We began with a nanobody directed at L-threonylcarbamoyladenylate synthase from Chloroflexota.

The starting nanobody: EVQLVESGGGLVQAGGSLRLSCVASGITIDNKIMAWYRQPPGNERDWVATILLSMTFYADSVKGRFTVSRDNAKNTLYLQMNSLEPEDTATYYCWDNSSDIWGQGTLVTVSS

The target: MIKTRILSINDPQAIPASKRIIQQGGLIAFPTDTIYGVACDVFNPQAIEAIYAAKGRPVEKALPVLIGDYHQLAELILNPDRRLERITAAFWPGPLTLVLRKNHKIPHQLSADVTIGVRMPNLDFTLTLLRETGPLATTSANRFRGPNPVDANDVIAQLGGRIDLLIDGGVTPGQTASTVADLTGRDIRILRPGPISLADLQSVAIDE

Backbone model:
Amino acid sequence: MIKTRILSINDPQAIPASKRIIQQGGLIAFPTDTIYGVACDVFNPQAIEAIYAAKGRPVEKALPVLIGDYHQLAELILNPDRRLERITAAFWPGPLTLVLRKNHKIPHQLSADVTIGVRMPNLDFTLTLLRETGPLATTSANRFRGPNPVDANDVIAQLGGRIDLLIDGGVTPGQTASTVADLTGRDIRILRPGPISLADLQSVAIDE
Amino acid sequence: EVQLVESGGGLVQAGGSLRLSCVASGITIDNKIMAWYRQPPGNERDWVATILLSMTFYADSVKGRFTVSRDNAKNTLYLQMNSLEPEDTATYYCWDNSSDIWGQGTLVTVSS
């Protein structure tokens, strides 16, 4: 059992401590624009395995990746098309996860498929954090099939003693988790419904 | 096989301009994700600029001074560097996302 450190988003050490822990292959939890997430370095296979262990999550369930800046896509994805540009201009930052073709560098522990889910969360602190840490493999900060974590108490109740750091940003909006949309095929497919609809996506994608 | 060849580096006085070129062979750069990085003497390689489809992104240290662009007819990526400062002194590298290939680099030296 490890001692979970808790820092406020207003603590000047919140981002430096997060960066050190990520670089060391550790686990951090933080608020997003939907619910709290737990995350690790996207390129570290051992850290990825540690997320699955902390959550009791089946290894078959791939982890999405959060980014803080568009340029971070360059190391994560391959061969985007113009729909990506249009859709992200309209809905990122925001509660939309896009399933895209995975870069060869991404460990199979994160995703065994040829695809990767990516999202740019709409929360200024979290965008700043992600710019400093780089892209993070991130999932809900709960035990597998546990309740959605909308505040620090929810995270501690489920993952306390299993993660290195929790950034306390108060109560997240508690909305339905992000929309998950697959852009790898000719047609856009909704894999998980959320705040952004198929019609929303189609209206932007066909406007060439 | 994929190759990236940078050129256009050299010695320039502070306040000056240079345009770097990266000629690609073995791939077509149209709609590729490509980037410029730089390695200052004795330091790690730092990200400079990325082109992703029609979108361009820049490190804070170069915003407003550097412009990344591509010419699909010449299969060439460019980095236009204006208002150069001594801190811009580095070896500049072109990188292609899909092949994960780096060029050999071109040295830029900015004198005060």

Every structure and binding outcome here came from prediction, and none was measured. Residues are numbered sequentially along each chain, with no antibody numbering scheme.

The nanobody sat across a patch of helix and loop. Its CDR2 laid Phe57 against the target's Tyr70 and His71, Leu52 against Leu73, and Leu53 against Pro80 and Asp81. Target Glu85 hydrogen-bonded to the binder's Ser54 and touched its Met55. From CDR1, Ile33 covered target Ala74, Ile77 and Pro80, while framework Trp47 leaned on His71. In CDR3, Trp95 met target Ala74, Asn97 hydrogen-bonded to the backbone of Ala74 and Ile77, and Asp100 formed a salt bridge with Lys105.

Each mutant was built on, and compared with, the best design so far, which I'll call the baseline.

## Ser54Trp

Under Ser54Trp, predicted affinity for the target went down. Serine had hydrogen-bonded to target Glu85, and with tryptophan the nanobody could not be placed reliably. I suspect the bulky ring was a poor substitute for a small hydroxyl there.

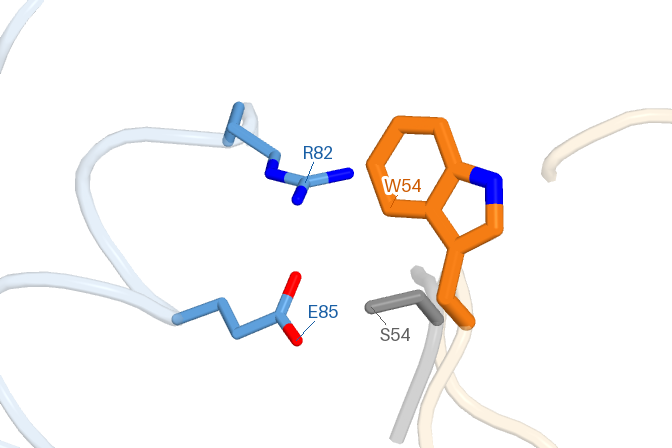
Ser54Trp, with the old side chain in gray, the new one in orange, and target Arg82 and Glu85 in blue. These views use one predicted model apiece and draw its polar contacts as dashes; only those that persist from model to model count as bonds in the text.

## Thr50Ser

With Thr50Ser in place, the modelled nanobody plausibly bound worse. Threonine had only grazed target His71 and Ala74, and the mutant gave no dependable pose, so the contacts didn't explain the cost of losing one methyl group.

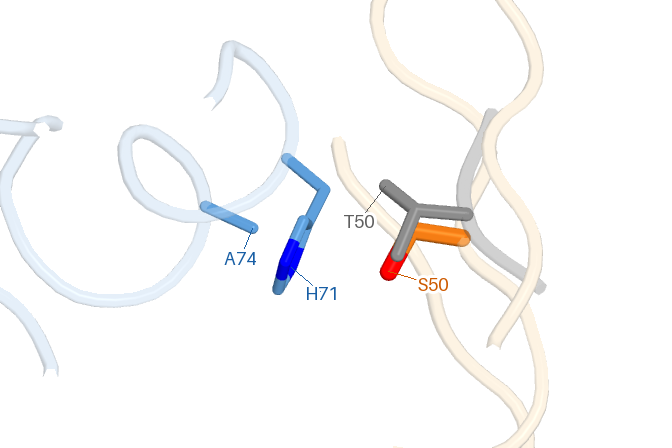
Thr50Ser beside target His71 and Ala74.

## Ser98Ala

The way I saw it, Ser98Ala was a gain for predicted binding. This CDR3 serine had brushed target Leu78, Asn79 and His104, and alanine still brushed the first two. Perhaps it helped to shed a hydroxyl that had no hydrogen-bond partner on the target. Ala98 joined the baseline.

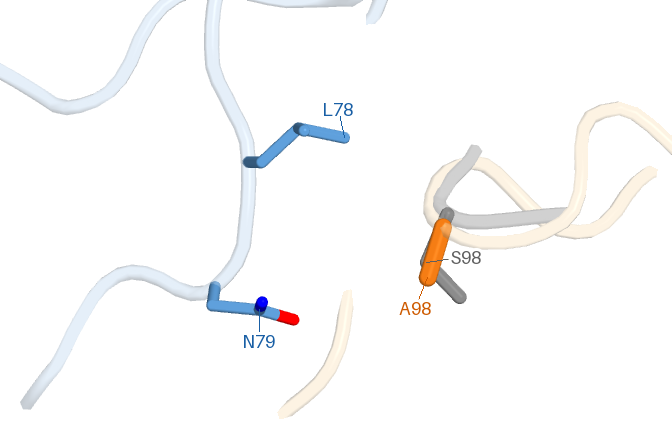
Ser98Ala beside target Leu78 and Asn79.

## Thr50Gln + Asn97His

For Thr50Gln + Asn97His, the computed verdict was a large loss. Thr50 had sat lightly by target His71 and Ala74, while Asn97 had bonded to the backbone of Ala74 and Ile77. No trustworthy pose emerged. Either larger side chain might have fitted badly, and I couldn't separate them.

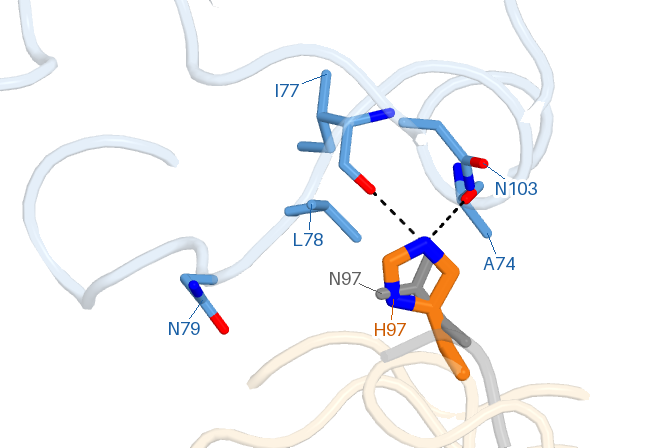
Asn97His among target Ala74, Ile77, Leu78, Asn79 and Asn103.

## Asn97Tyr

After Asn97Tyr, the nanobody was expected to lose affinity relative to the baseline. Tyrosine rested on target Ala74 and Glu75 but gave up the backbone hydrogen bonds to Ala74 and Ile77. The binder's Trp47 also came off target His71, and its Trp95 off Ala74. Aromatic packing apparently could not replace the amide's bonds.

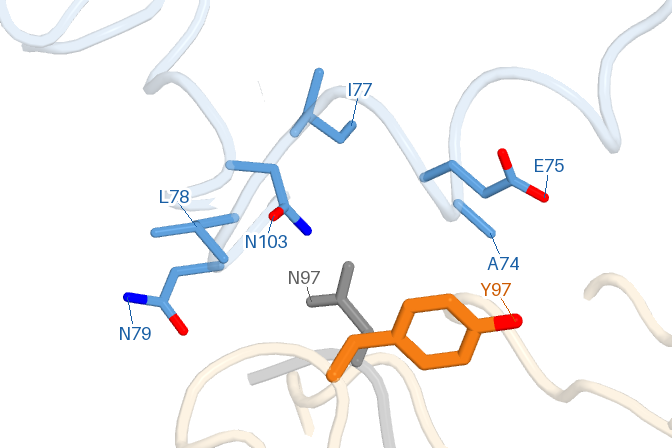
Asn97Tyr with nearby target residues, including Ala74, Glu75 and Ile77.

## Leu52Ile

Under Leu52Ile, predicted affinity rose sharply. Leucine had pressed against target Leu73, whereas isoleucine lightly touched Tyr70, His71, Leu73, Ala74 and Pro80. Those contacts hardly explained so large a gain, though moving the branch nearer the backbone may have suited the shape of this mostly nonpolar patch. Ile52 was carried forward with Ala98.

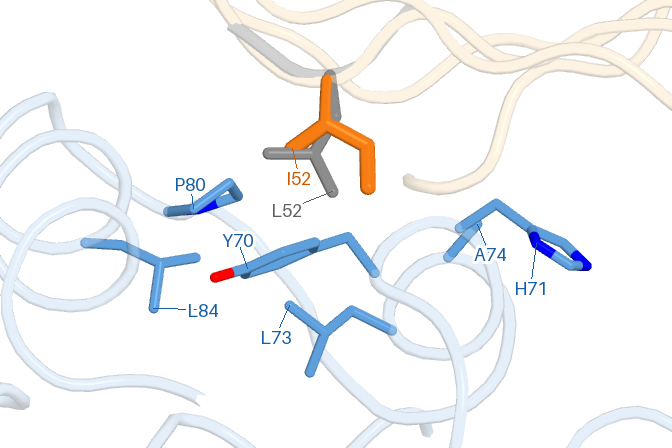
Leu52Ile among target Tyr70, His71, Leu73, Ala74, Pro80 and Leu84.

## Ile52Val + Leu53Lys

With Ile52Val + Leu53Lys in place, the prediction was for much weaker binding. Ile52 had skimmed the patch around target Leu73, and Leu53 had rested on Pro80 and Asp81. The mutant had no reliable pose. Shortening one hydrophobic side chain and charging its neighbor could each have hurt CDR2's packing.

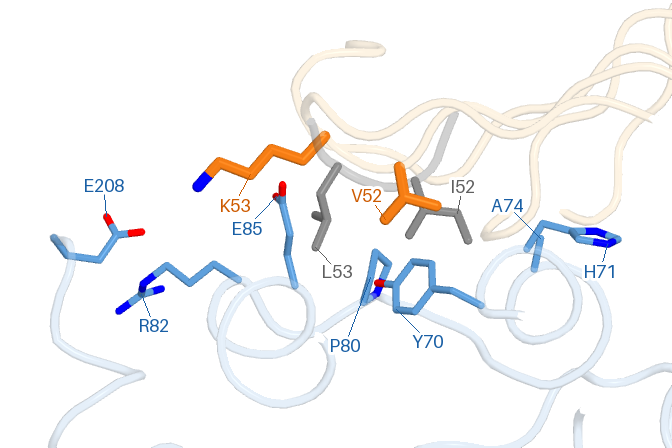
Ile52Val + Leu53Lys with target residues including Tyr70, Ala74, Pro80, Arg82 and Glu85.

## Lys32Arg + Ile33Thr

To my eye, Lys32Arg + Ile33Thr was a heavy loss for predicted binding. In CDR1, Lys32 had just reached target Asn79, and Ile33 had covered Ala74, Ile77 and Pro80. The mutant's placement was uncertain. Threonine might have suited that nonpolar surface poorly, but the pair couldn't establish that.

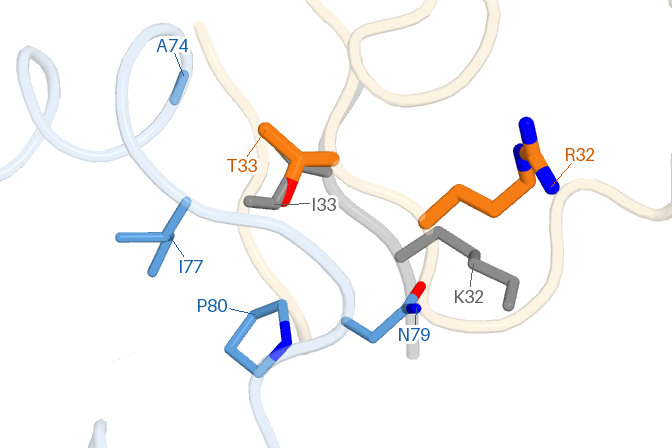
Lys32Arg + Ile33Thr beside target Ala74, Ile77, Asn79 and Pro80.

## Lys32Arg

For Lys32Arg alone, the computed verdict was a large loss. Lysine's faint touch on target Asn79 gave way to no consistent contact, and binder Asp100 lost its baseline contact with target His104. Keeping the positive charge was evidently not enough, and the previous result could no longer be pinned on threonine.

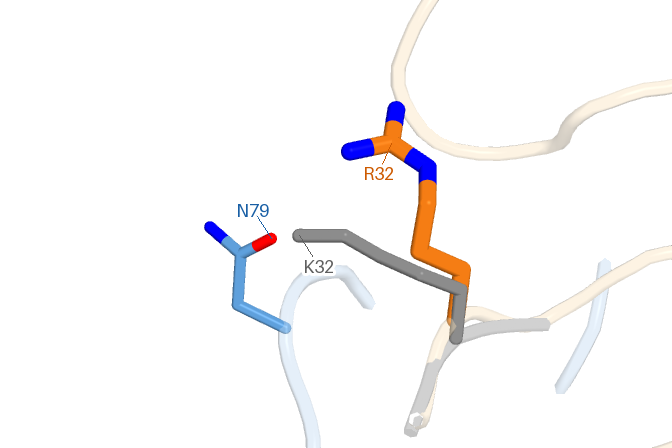
Lys32Arg beside target Asn79.

## Met55Trp + Asn97Gln

After Met55Trp + Asn97Gln, the nanobody showed a predicted gain in affinity over the baseline. Methionine had lain against target Glu85, while tryptophan spread across Tyr70, Leu73, Leu84 and Glu85. Glutamine, a longer amide, kept the backbone bonds to target Ala74 and Ile77.

The interface shifted elsewhere too. Target Asn79 gained packing from binder Asn31 and a hydrogen bond from Lys32, and binder Thr50 bonded to target His71. Meanwhile the binder's Ile33, Trp95 and Asp100 lost their packing with target Ile77, Ala74 and His104, respectively.

A broad ring covering hydrophobic residues was an appealing explanation, but neither mutation was tested alone. Both entered the baseline.

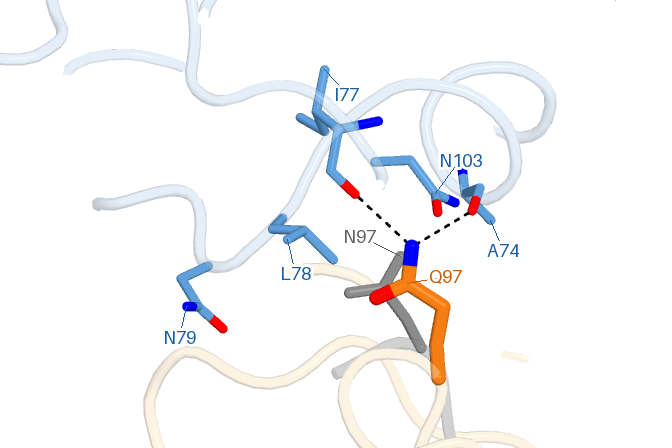
Asn97Gln among target Ala74, Ile77, Leu78, Asn79 and Asn103.

## Gln97Ile

Under Gln97Ile, predicted affinity fell steeply. Isoleucine, with no polar side-chain atoms, merely grazed target Ala74 and Asn103. Binder Ile52 picked up packing against target Leu73, but losing the backbone bonds to Ala74 and Ile77 probably mattered more.

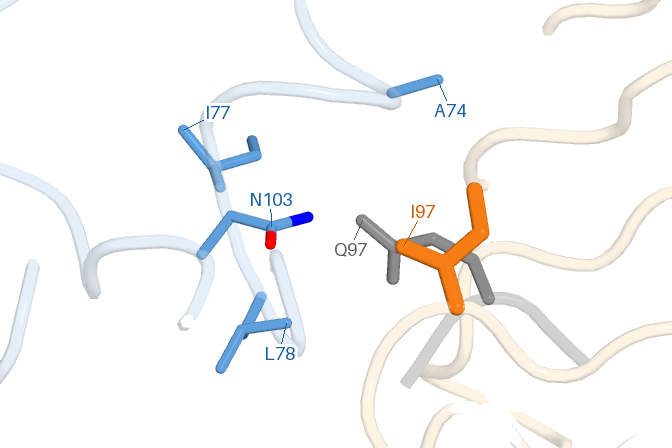
Gln97Ile beside target Ala74, Ile77, Leu78 and Asn103.

## Gln97Lys

With Gln97Lys in place, modelled binding looked far worse. Lysine lay against target Ala74 and bonded to its backbone, but missed Ile77. The binder's Ile33 and Ile52 gained packing with target Ile77 and Leu73, respectively, without rescuing it. I inferred that the site preferred a neutral amide able to bridge both backbone groups.

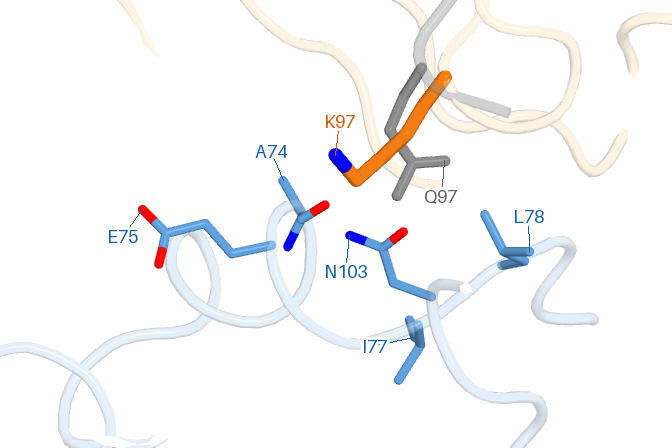
Gln97Lys among target Ala74, Glu75, Ile77, Leu78 and Asn103.

## Ser54Glu

As I read it, Ser54Glu was a major loss for predicted binding. Glutamate traded serine's hydrogen bond with target Glu85 for a salt bridge to Arg82. The binder's Ile52, Trp95 and Asp100 gained packing, but its Asn31 and Lys32 let go of target Asn79, and Thr50 lost its bond to His71. A negative charge near Glu85 may have displaced the nanobody despite the new salt bridge.

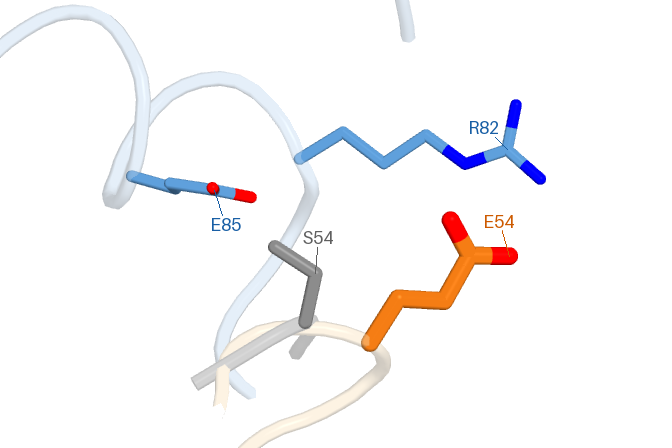
Ser54Glu beside target Arg82 and Glu85.

## Ile52Met

The computed verdict on Ile52Met was a large loss. Isoleucine by now rested on target Ala74, and methionine contacted Leu73 instead, as the original leucine had. Target His71 lost its contacts with binder Trp47 and Thr50. Shape seemed to matter here beyond simply being hydrophobic.

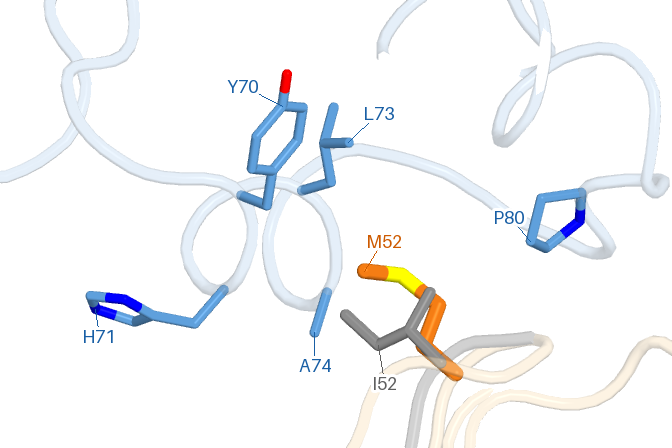
Ile52Met among target Tyr70, His71, Leu73, Ala74 and Pro80.

## Ala98Val

After Ala98Val, expected affinity dropped far below the baseline. Alanine had skimmed target Leu78, Asn79 and His104. Valine skimmed only the first two, and binder Asn31 came off Asn79. These small changes didn't fully explain the drop, though there may have been little room for a branched side chain.

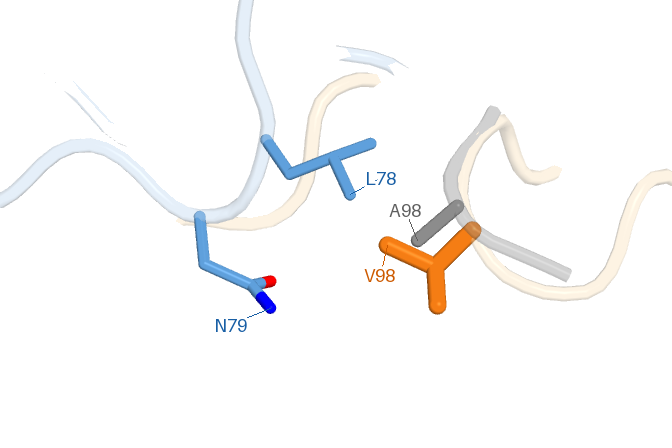
Ala98Val beside target Leu78 and Asn79.

## Trp55Asn + Ala98Ile

Under Trp55Asn + Ala98Ile, computed affinity went down a long way. Asparagine hydrogen-bonded to target Glu85 but gave up tryptophan's coverage of Tyr70, Leu73 and Leu84. Isoleucine, like alanine, touched the target only lightly, at Leu78 and His104. The binder's Ile52 and Trp95 gained packing, while the hold on target Asn79 and the bond to His71 disappeared. Lost hydrophobic coverage and added bulk at binder position 98 were both plausible causes.

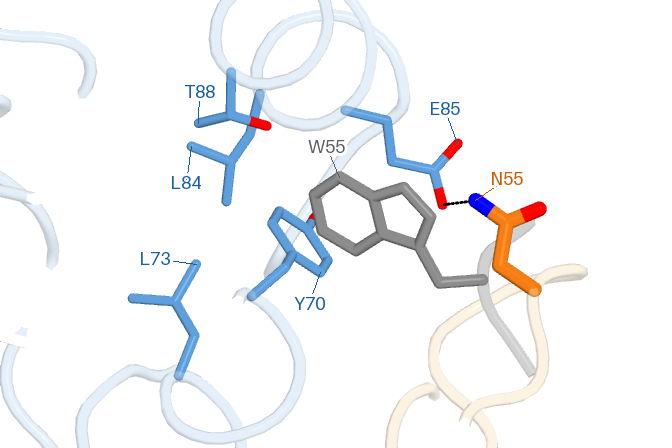
Trp55Asn among target Tyr70, Leu73, Leu84, Glu85 and Thr88.

## Leu53Arg + Gln97Val

With Leu53Arg + Gln97Val in place, the nanobody was predicted to bind much worse. Leucine had covered target Pro80, Asp81, Leu84 and Glu85. Arginine bonded to Pro80's backbone and lay along Pro80, Asp81 and Arg82. Valine lost glutamine's backbone bonds and just brushed target Ala74, Glu75 and Asn103.

The binder's Ile33 and Ile52 gained packing, but the links to target Asn79 and the bond to His71 again broke. Given Gln97Ile, valine alone might have explained the loss, so arginine's effect stayed unresolved.

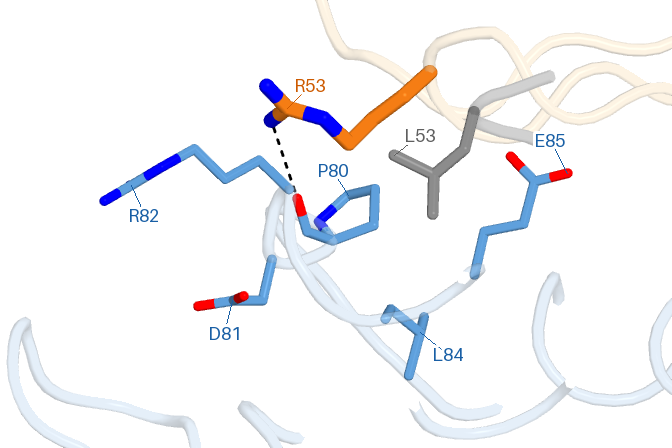
Leu53Arg among target Pro80, Asp81, Arg82, Leu84 and Glu85.

## What the predictions favored

The best design carried Leu52Ile + Met55Trp + Asn97Gln + Ser98Ala. It was predicted to bind far better than the start, with a confidently modelled interface.

Its sequence: EVQLVESGGGLVQAGGSLRLSCVASGITIDNKIMAWYRQPPGNERDWVATIILSWTFYADSVKGRFTVSRDNAKNTLYLQMNSLEPEDTATYYCWDQASDIWGQGTLVTVSS

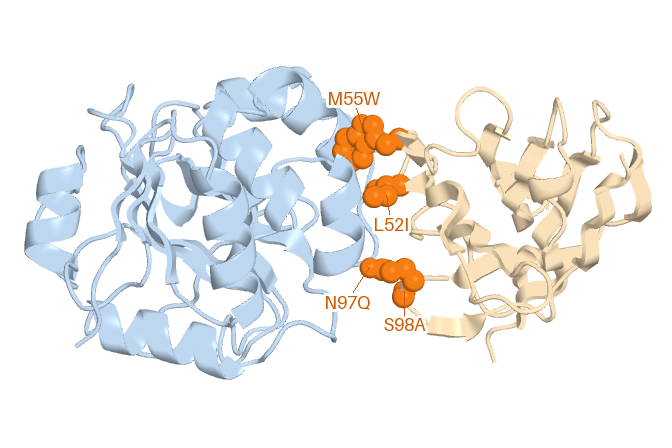
The final complex, with the target in pale blue, the binder in pale orange, and side chains changed from the start as orange spheres.

So what did this target want? The predictions favored a hydrophobic CDR2 face: Trp55 across target Tyr70, Leu73, Leu84 and Glu85, Leu53 around Pro80, Phe57 at Tyr70 and His71, and Ile52 at Ala74. The binder's Ile33 and Trp47 extended that packing.

They also favored specific polar partners. Binder position 97 did best with an amide bridging the backbone of target Ala74 and Ile77. The binder's Ser54, Thr50 and Lys32 hydrogen-bonded to target Glu85, His71 and Asn79, respectively, with binder Asn31 also resting on Asn79. Binder position 98 did best with a small, nonpolar alanine.

The predictions argued against losing the amide at binder position 97, adding branched bulk at 98, or putting tryptophan or glutamate at 54. Even close relatives fared worse: arginine at 32, serine at 50, and leucine or methionine at 52.